# Substitutions in a minibinder against elongation factor 1-beta

The target is elongation factor 1-beta from Candidatus Marsarchaeota.

Target sequence: MAKGKVVVVAKIYPKDINTDRNMILQLLSLKLNGIAEIKKVEEEPIAFGLVALKLHMVLPEDTEGGTDVIENAASSIELISNVEITHVYRL

Starting minibinder sequence: SNPLDEPITEAQMRAVVAEVEAEYGFPHSPRSLRTLERLRKEMPNRDLNIFHELAGVLIEDDIAAAQ

Here is the predicted structure of the unmutated complex.
């Protein structure tokens, strides 16, 4: 039986303009290891020098909790102020 | 903002598909090709890198399913 996958697009908002975005990526990569693969990272200027990270991630469609695994991983990282799931695409 | 938010072209996607199939020595399934065409239209991303990655994900699944 073929296993379905999804692409999840998320915006990650650092706490402030001084927050190390590379550290955010390292921590997310560790938290998501074995759960989701980060396929693309973009930086998106928001305002007043604040820059969000836009991530494309791939995970199994049948992941328990769906996108909650990404949101929970992000919520455990003190450098992150907010996470927004913007799109989900079935593969 | 990116003024190139239009879909990549069919020719660009065909090139991505051909490159990935050559890399893996295996063709995408009809289902995978339909998925890529849907993603081409739906995703506003002009960066071919994401489509190359996703074509790779799909062909690996096609290979696994053929076994």
């Amino acid at each position: 039986m073929a296993k379905g996958k999804v692409v999840v697009v998320a915006k990650i908002y650092p706490k402030d303009i001084n927050t190390d975005r590379n550290m955010i990526l390292q921590l997310l990569s560790l938290k998501l290891n074995g759960i989701a693969e980060i396929k693309k990272v973009e930086e998106e200027p928001i305002a007043f020098g604040l820059v969000a990270l836009k991530l494309h991630m791939v995970l199994p469609e049948d992941t328990e909790g769906g996108t909650d695994v990404i949101e929970n991983a992000a919520s455990s990282i003190e450098l992150i102020s907010n996470v927004e799931i913007t799109h989900v695409y079935r593969l | 903002s990116n003024p190139l938010d239009e879909p990549i072209t069919e020719a660009q996607m065909r090139a991505v598909v051909a490159e990935v199939e050559a890399e893996y020595g295996f063709p995408h399934s009809p289902r995978s090709l339909r998925t890529l065409e849907r993603l081409r239209k739906e995703m506003p991303n002009r960066d071919l890198n994401i489509f190359h990655e996703l074509a790779g994900v799909l062909i690996e699944d096609d290979i696994a399913a053929a076994q």

All structures and changes in binding described here are computed predictions rather than measurements.

## Asparagine 45 to arginine

The binder's Asn45 lies in a loop and only grazes target His56. Arginine is predicted to boost binding greatly, and this mutant becomes the parent sequence. Arg45 makes no lasting contact, but the binder shifts: its Ile50 and Leu54 reach target Tyr89, and its Glu53 replaces Asp47 and Ile50 against target Lys40. The gain probably comes from this repositioning.

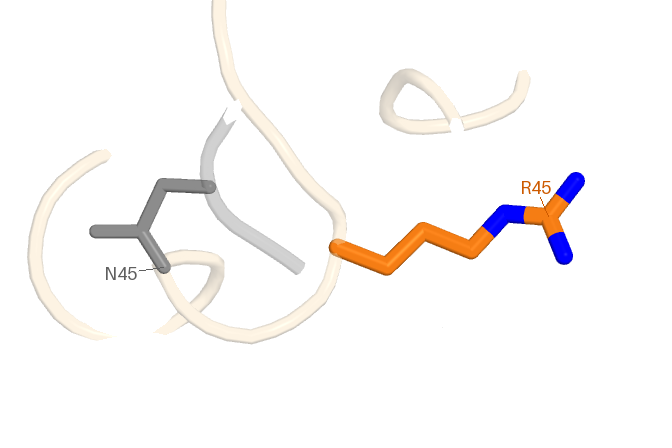
Asparagine 45 (gray) to arginine (orange), with the old binder overlaid on the new pose; target residues, blue in close-ups, are too distant to appear. Throughout, dashed lines are the polar contacts of just the one model drawn; only those that persist from model to model count as bonds in the text.

## Glutamate 53 to arginine

Glu53, in binder helix 3, forms a salt bridge with target Lys40 and a hydrogen bond with target His56. The substitution is predicted to be deleterious. Arg53 rests against both and pairs with target Glu42, which may not compensate for placing a positive charge beside lysine.

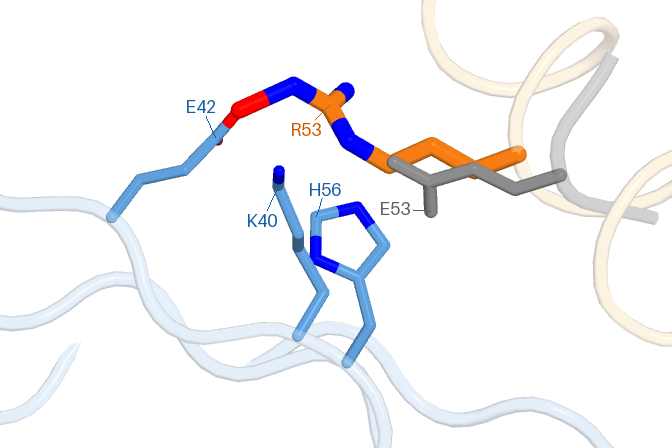
Glutamate 53 to arginine, with target Lys40, Glu42 and His56.

## Methionine 43 to tryptophan

Met43, in a binder loop, lies against target Tyr89. Tryptophan is predicted to be severely damaging. No reliable bound arrangement emerges, perhaps because the rigid indole cannot fit where flexible methionine does.

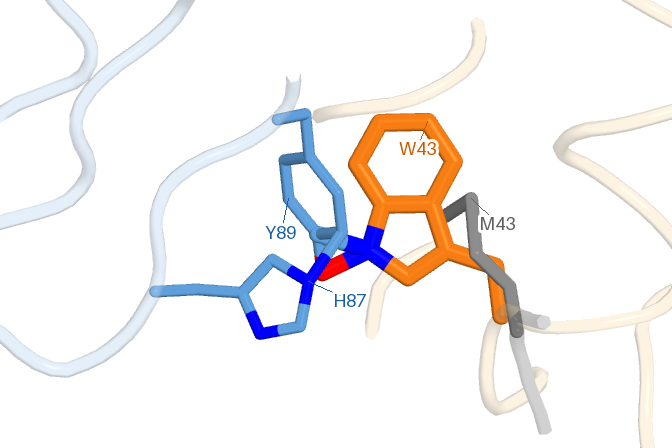
Methionine 43 to tryptophan, with target His87 and Tyr89.

## Glutamate 53 to phenylalanine

This substitution removes the binder's polar bonds from position 53 to target Lys40 and His56. It is predicted to be highly advantageous and is carried forward. Phe53 touches both residues and adds target Val7 and Lys39. Despite its charges, this patch seems to suit a ring, which can cover valine and the hydrocarbon stems of lysines.

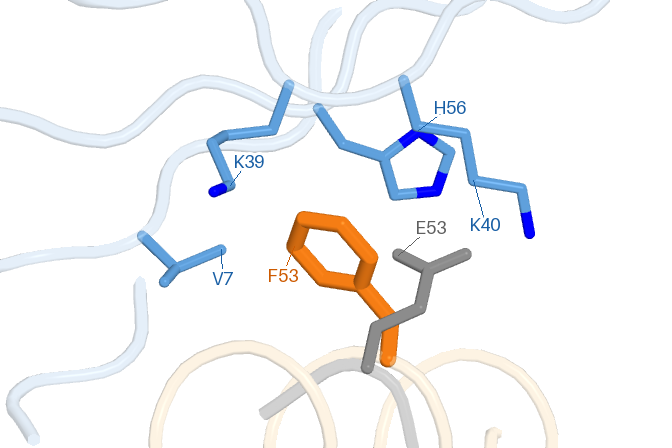
Glutamate 53 to phenylalanine, with target Val7, Lys39, Lys40 and His56.

## Leucine 39 to phenylalanine and aspartate 61 to alanine

Leu39, in binder helix 2, contacts target Tyr89, while Asp61 in helix 3 forms a salt bridge with target Lys5. The pair is predicted to diminish binding sharply. Phe39 reaches target Tyr89 and Leu91, but binder Thr35 and Leu54 lose Leu91, and Ala61 trades the bridge for target Met1 and Ala2. Either crowding or the lost charge could be responsible.

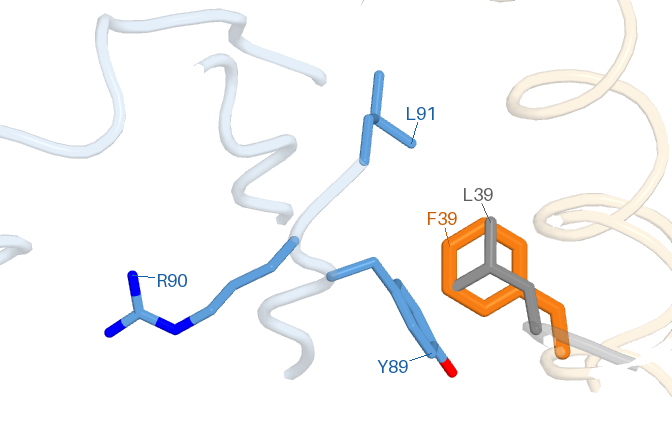
Leucine 39 to phenylalanine, with target Tyr89, Arg90 and Leu91.

## Leucine 54 to isoleucine and aspartate 61 to tyrosine

In binder helix 3, Leu54 meets target Val7, Tyr89 and Leu91, and Asp61 pairs with target Lys5. This mutant is predicted to be beneficial and becomes the parent sequence. Ile54 gives up Leu91, Tyr61 spreads across target Met1, Ala2 and Lys5, and binder Arg31 gains target Lys3 and the Leu91 backbone. Covering the target's N-terminus may help, although neither substitution is isolated.

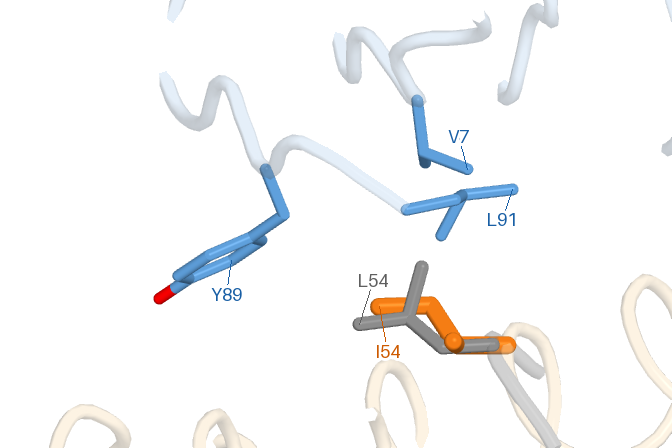
Leucine 54 to isoleucine, with target Val7, Tyr89 and Leu91.

## Arginine 31 to tyrosine and valine 57 to tryptophan

Arg31, in binder helix 2, touches target Lys3 and hydrogen-bonds to the Leu91 backbone; Val57, in helix 3, meets target Val58. Together the substitutions are predicted to be strongly deleterious. Tyr31 bonds to the Lys3 backbone instead, and Trp57 spans target Lys5, Lys39, Val58 and Leu91. Its bulk may displace binder neighbors, since Leu58 loses target Leu91 and Glu60 loses its bridge to target Lys39.

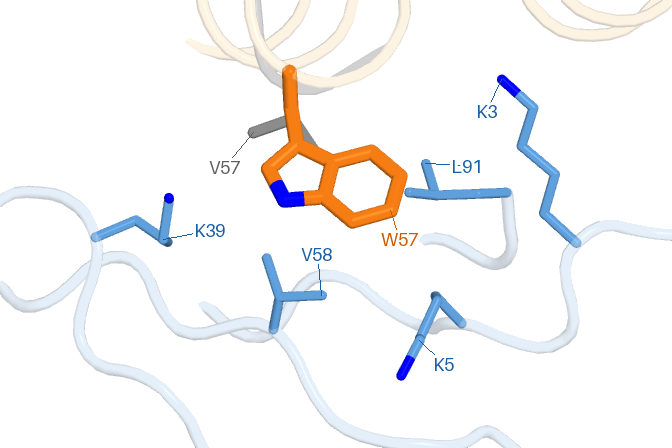
Valine 57 to tryptophan, with target Lys3, Lys5, Lys39, Val58 and Leu91.

## Methionine 43 to glutamate and tyrosine 61 to isoleucine

Binder Met43 rests on target Tyr89, and binder Tyr61 covers the target's N-terminus. Replacing both is predicted to be very damaging, and the complex cannot be modelled with confidence. A charge at a nonpolar contact and the missing ring are both plausible causes.

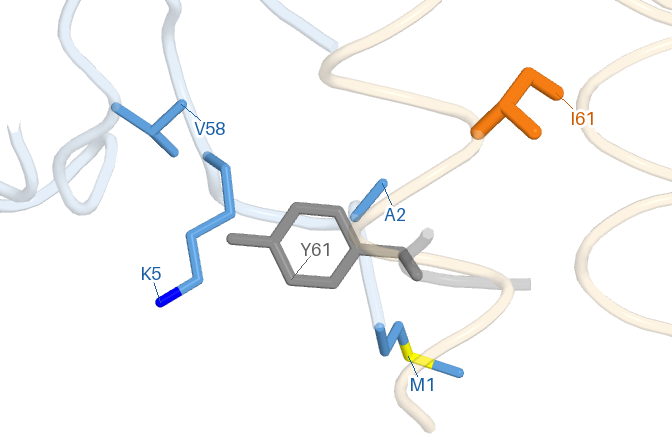
Tyrosine 61 to isoleucine, overlaid on the earlier pose, with target Met1, Ala2, Lys5 and Val58.

## Isoleucine 54 to methionine

Binder Ile54 sits against target Val7 and Tyr89. Methionine is predicted to be tolerated, leaving the parent sequence unchanged. It keeps both contacts and adds target Leu91, suggesting that nonpolar chains of similar size serve about equally.

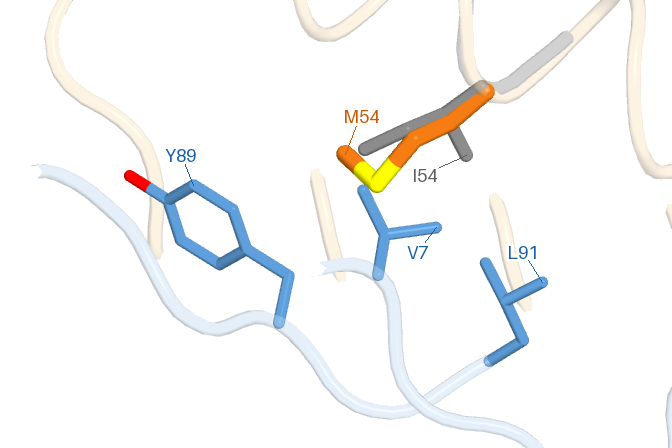
Isoleucine 54 to methionine, with target Val7, Tyr89 and Leu91.

## Leucine 39 to glutamine

Binder Leu39 leans on target Tyr89. Glutamine is predicted to diminish binding greatly. The binder's placement becomes uncertain, possibly because an amide disrupts the hydrophobic packing around that ring.

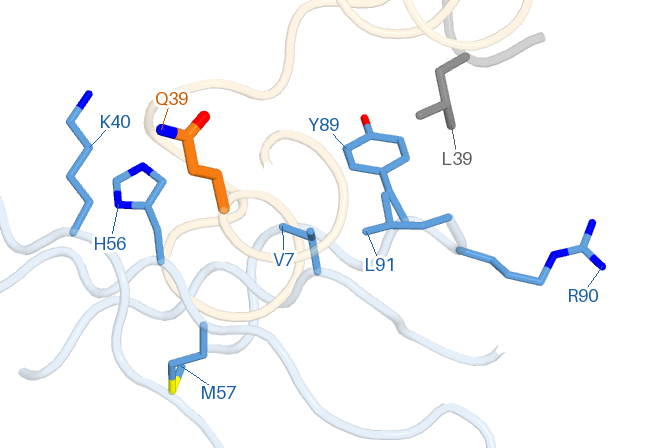
Leucine 39 to glutamine, overlaid on the earlier pose, with target residues including Val7, Tyr89 and Leu91.

## Arginine 31 to valine and phenylalanine 53 to methionine

Binder Arg31 engages target Lys3 and Leu91, while binder Phe53 covers the patch around target Lys40. The combination is predicted to be damaging. Val31 has no stable partner, and Met53 retains only target Lys40 and His56. Either loss could contribute.

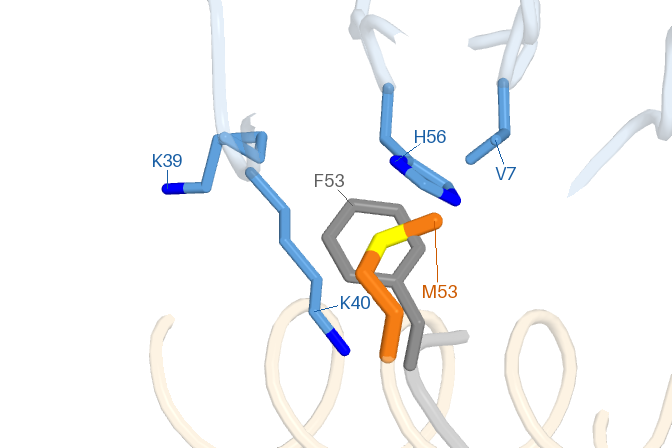
Phenylalanine 53 to methionine, with target Val7, Lys39, Lys40 and His56.

## Glutamate 42 to glutamine

Glu42, in binder helix 2, merely brushes target Tyr89. The substitution is predicted to be neutral and is not retained. Gln42 is equally peripheral, so the charge appears dispensable.

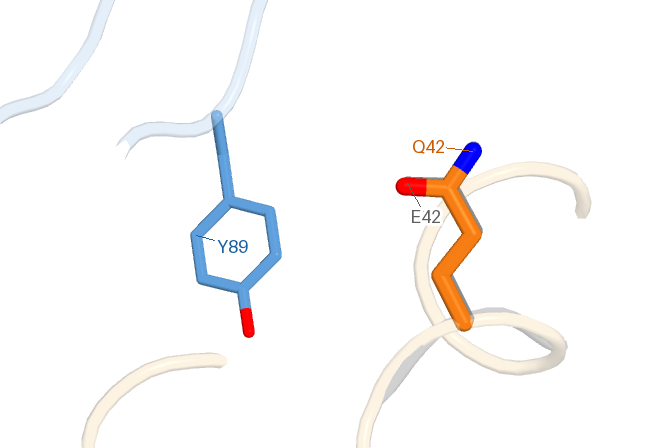
Glutamate 42 to glutamine, with target Tyr89.

## Isoleucine 54 to tyrosine

Binder Ile54 offers a branched aliphatic chain to target Val7 and Tyr89. Tyrosine is predicted to be highly deleterious. It keeps those contacts and hydrogen-bonds to target His56, but binder Arg31, Asp47 and Ile50 lose interactions with target Lys3, His87 and Val9, respectively. The ring is probably too large for this central site.

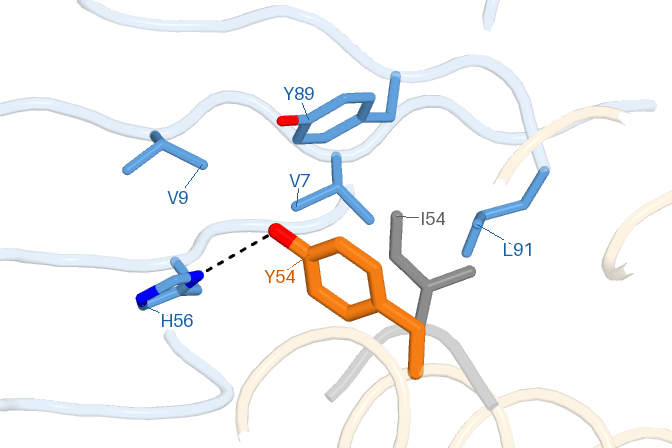
Isoleucine 54 to tyrosine, with target Val7, Val9, His56, Tyr89 and Leu91.

## Histidine 28 to leucine and arginine 31 to glutamate

His28, in a binder loop, has no persistent target contact, whereas binder Arg31 reaches target Lys3 and Leu91. The pair is predicted to be tolerated but is not adopted. Leu28 remains unengaged and Glu31 only skims Lys3. New contacts from binder Asp47 to target Tyr89 and binder Ile54 to target Leu91 may compensate.

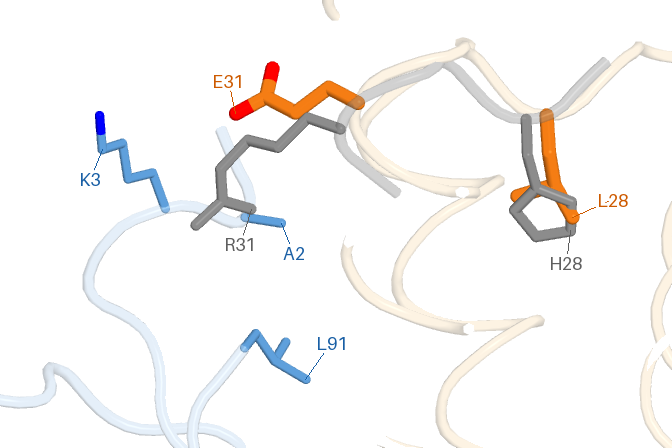
Arginine 31 to glutamate and histidine 28 to leucine, with target Ala2, Lys3 and Leu91.

## Isoleucine 50 to serine and glutamate 60 to tyrosine

In binder helix 3, Ile50 nestles among target Val9, His87 and Tyr89, and Glu60 forms a salt bridge with target Lys39. These substitutions are predicted to diminish binding severely. Ser50 exchanges its packing for a hydrogen bond to target His56, Tyr60 finds no steady partner, and binder Asp47 loses its bond to target His87. Both substitutions may be costly.

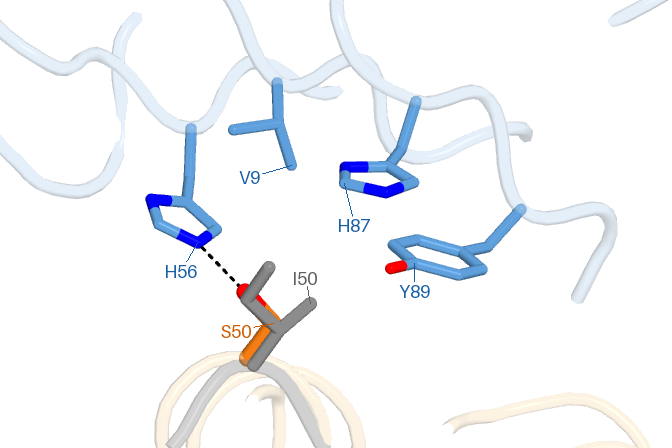
Isoleucine 50 to serine, with target Val9, His56, His87 and Tyr89.

## Glutamate 42 to phenylalanine

Binder Glu42 lies at the fringe of target Tyr89. Phenylalanine is predicted to be neutral, and the parent sequence stands. The two rings now meet, but this added contact apparently contributes little.

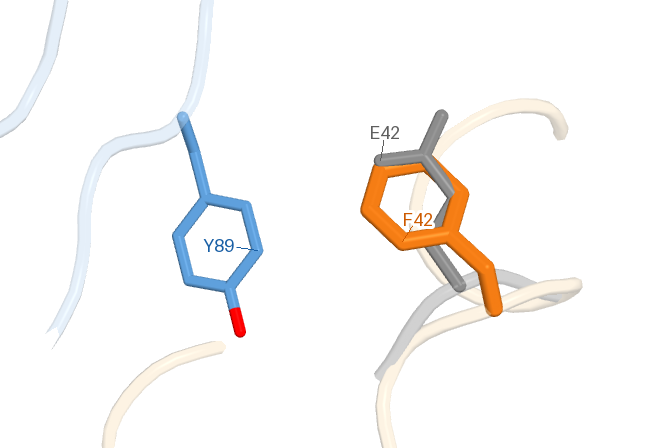
Glutamate 42 to phenylalanine, with target Tyr89.

## Methionine 43 to valine and isoleucine 54 to aspartate

Both binder residues contact target Tyr89, and Ile54 also meets target Val7. The mutant is predicted to be severely deleterious. Neither new residue holds a contact, the binder shifts, and its Arg31 and Arg38 lose their bonds to the target backbone. Shortening one nonpolar chain and charging the other likely undermines the interface core.

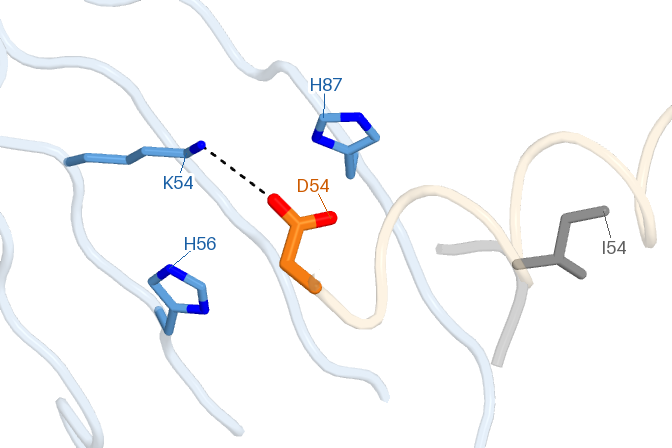
Isoleucine 54 to aspartate, with the old binder overlaid on the new pose beside target Lys54, His56 and His87.

## Glutamate 60 to tyrosine

Here binder Glu60, the partner of target Lys39, is replaced alone. Tyrosine is predicted to be strongly damaging, and no dependable pose is found. Lost negative charge or added bulk may be the cause. The earlier double mutant therefore cannot establish the cost of serine at binder position 50.

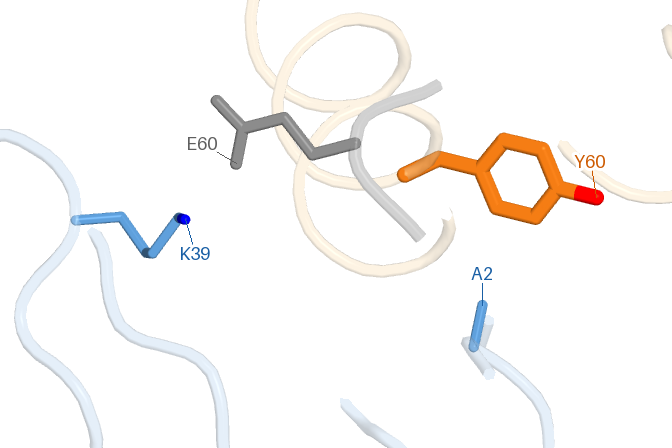
Glutamate 60 to tyrosine, overlaid on the earlier pose, with target Ala2 and Lys39.

## Glutamate 60 to aspartate

This substitution shortens the binder side chain that bridges to target Lys39. It is predicted to be tolerated, though it is not kept. Asp60 scarcely reaches the lysine, suggesting that a nearby acid suffices without a direct salt bridge.

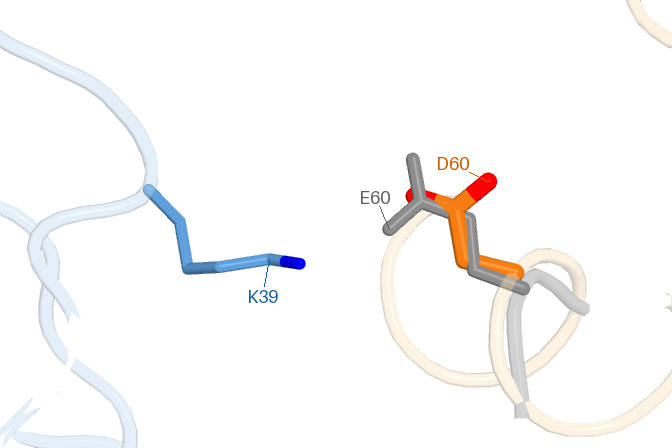
Glutamate 60 to aspartate, with target Lys39.

## The resulting design and the target's preferences

The best design carries asparagine 45 to arginine, glutamate 53 to phenylalanine, leucine 54 to isoleucine and aspartate 61 to tyrosine, which together are predicted to boost binding greatly over the start.

Final sequence: SNPLDEPITEAQMRAVVAEVEAEYGFPHSPRSLRTLERLRKEMPRRDLNIFHFIAGVLIEYDIAAAQ

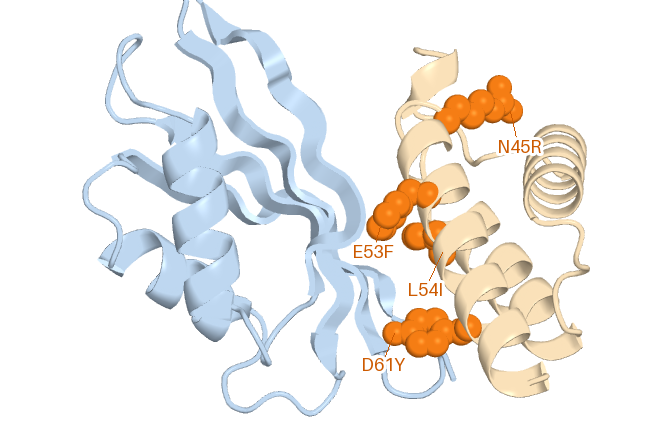
The final complex, with the target pale blue, the binder pale orange and the substituted side chains as orange spheres.

The predictions favor a nonpolar binder face against the target's strands, with Leu39, Met43, Ile50 and a medium-sized chain at 54, isoleucine or methionine, surrounding target Tyr89. They also favor phenylalanine at 53 over target Val7, Lys39, Lys40 and His56, and an acid at 60 near target Lys39. Arginine at 45 appears to help indirectly, while tyrosine at 61, over the target's N-terminus, is supported only in combination. Binder position 42 is permissive, and 31 may be.

The predictions disfavor glutamine at binder position 39, arginine at 53, and large rings at 43, 54, 60 and possibly 57. Extra contacts on this target seem worthwhile only when they leave the central hydrophobic packing intact.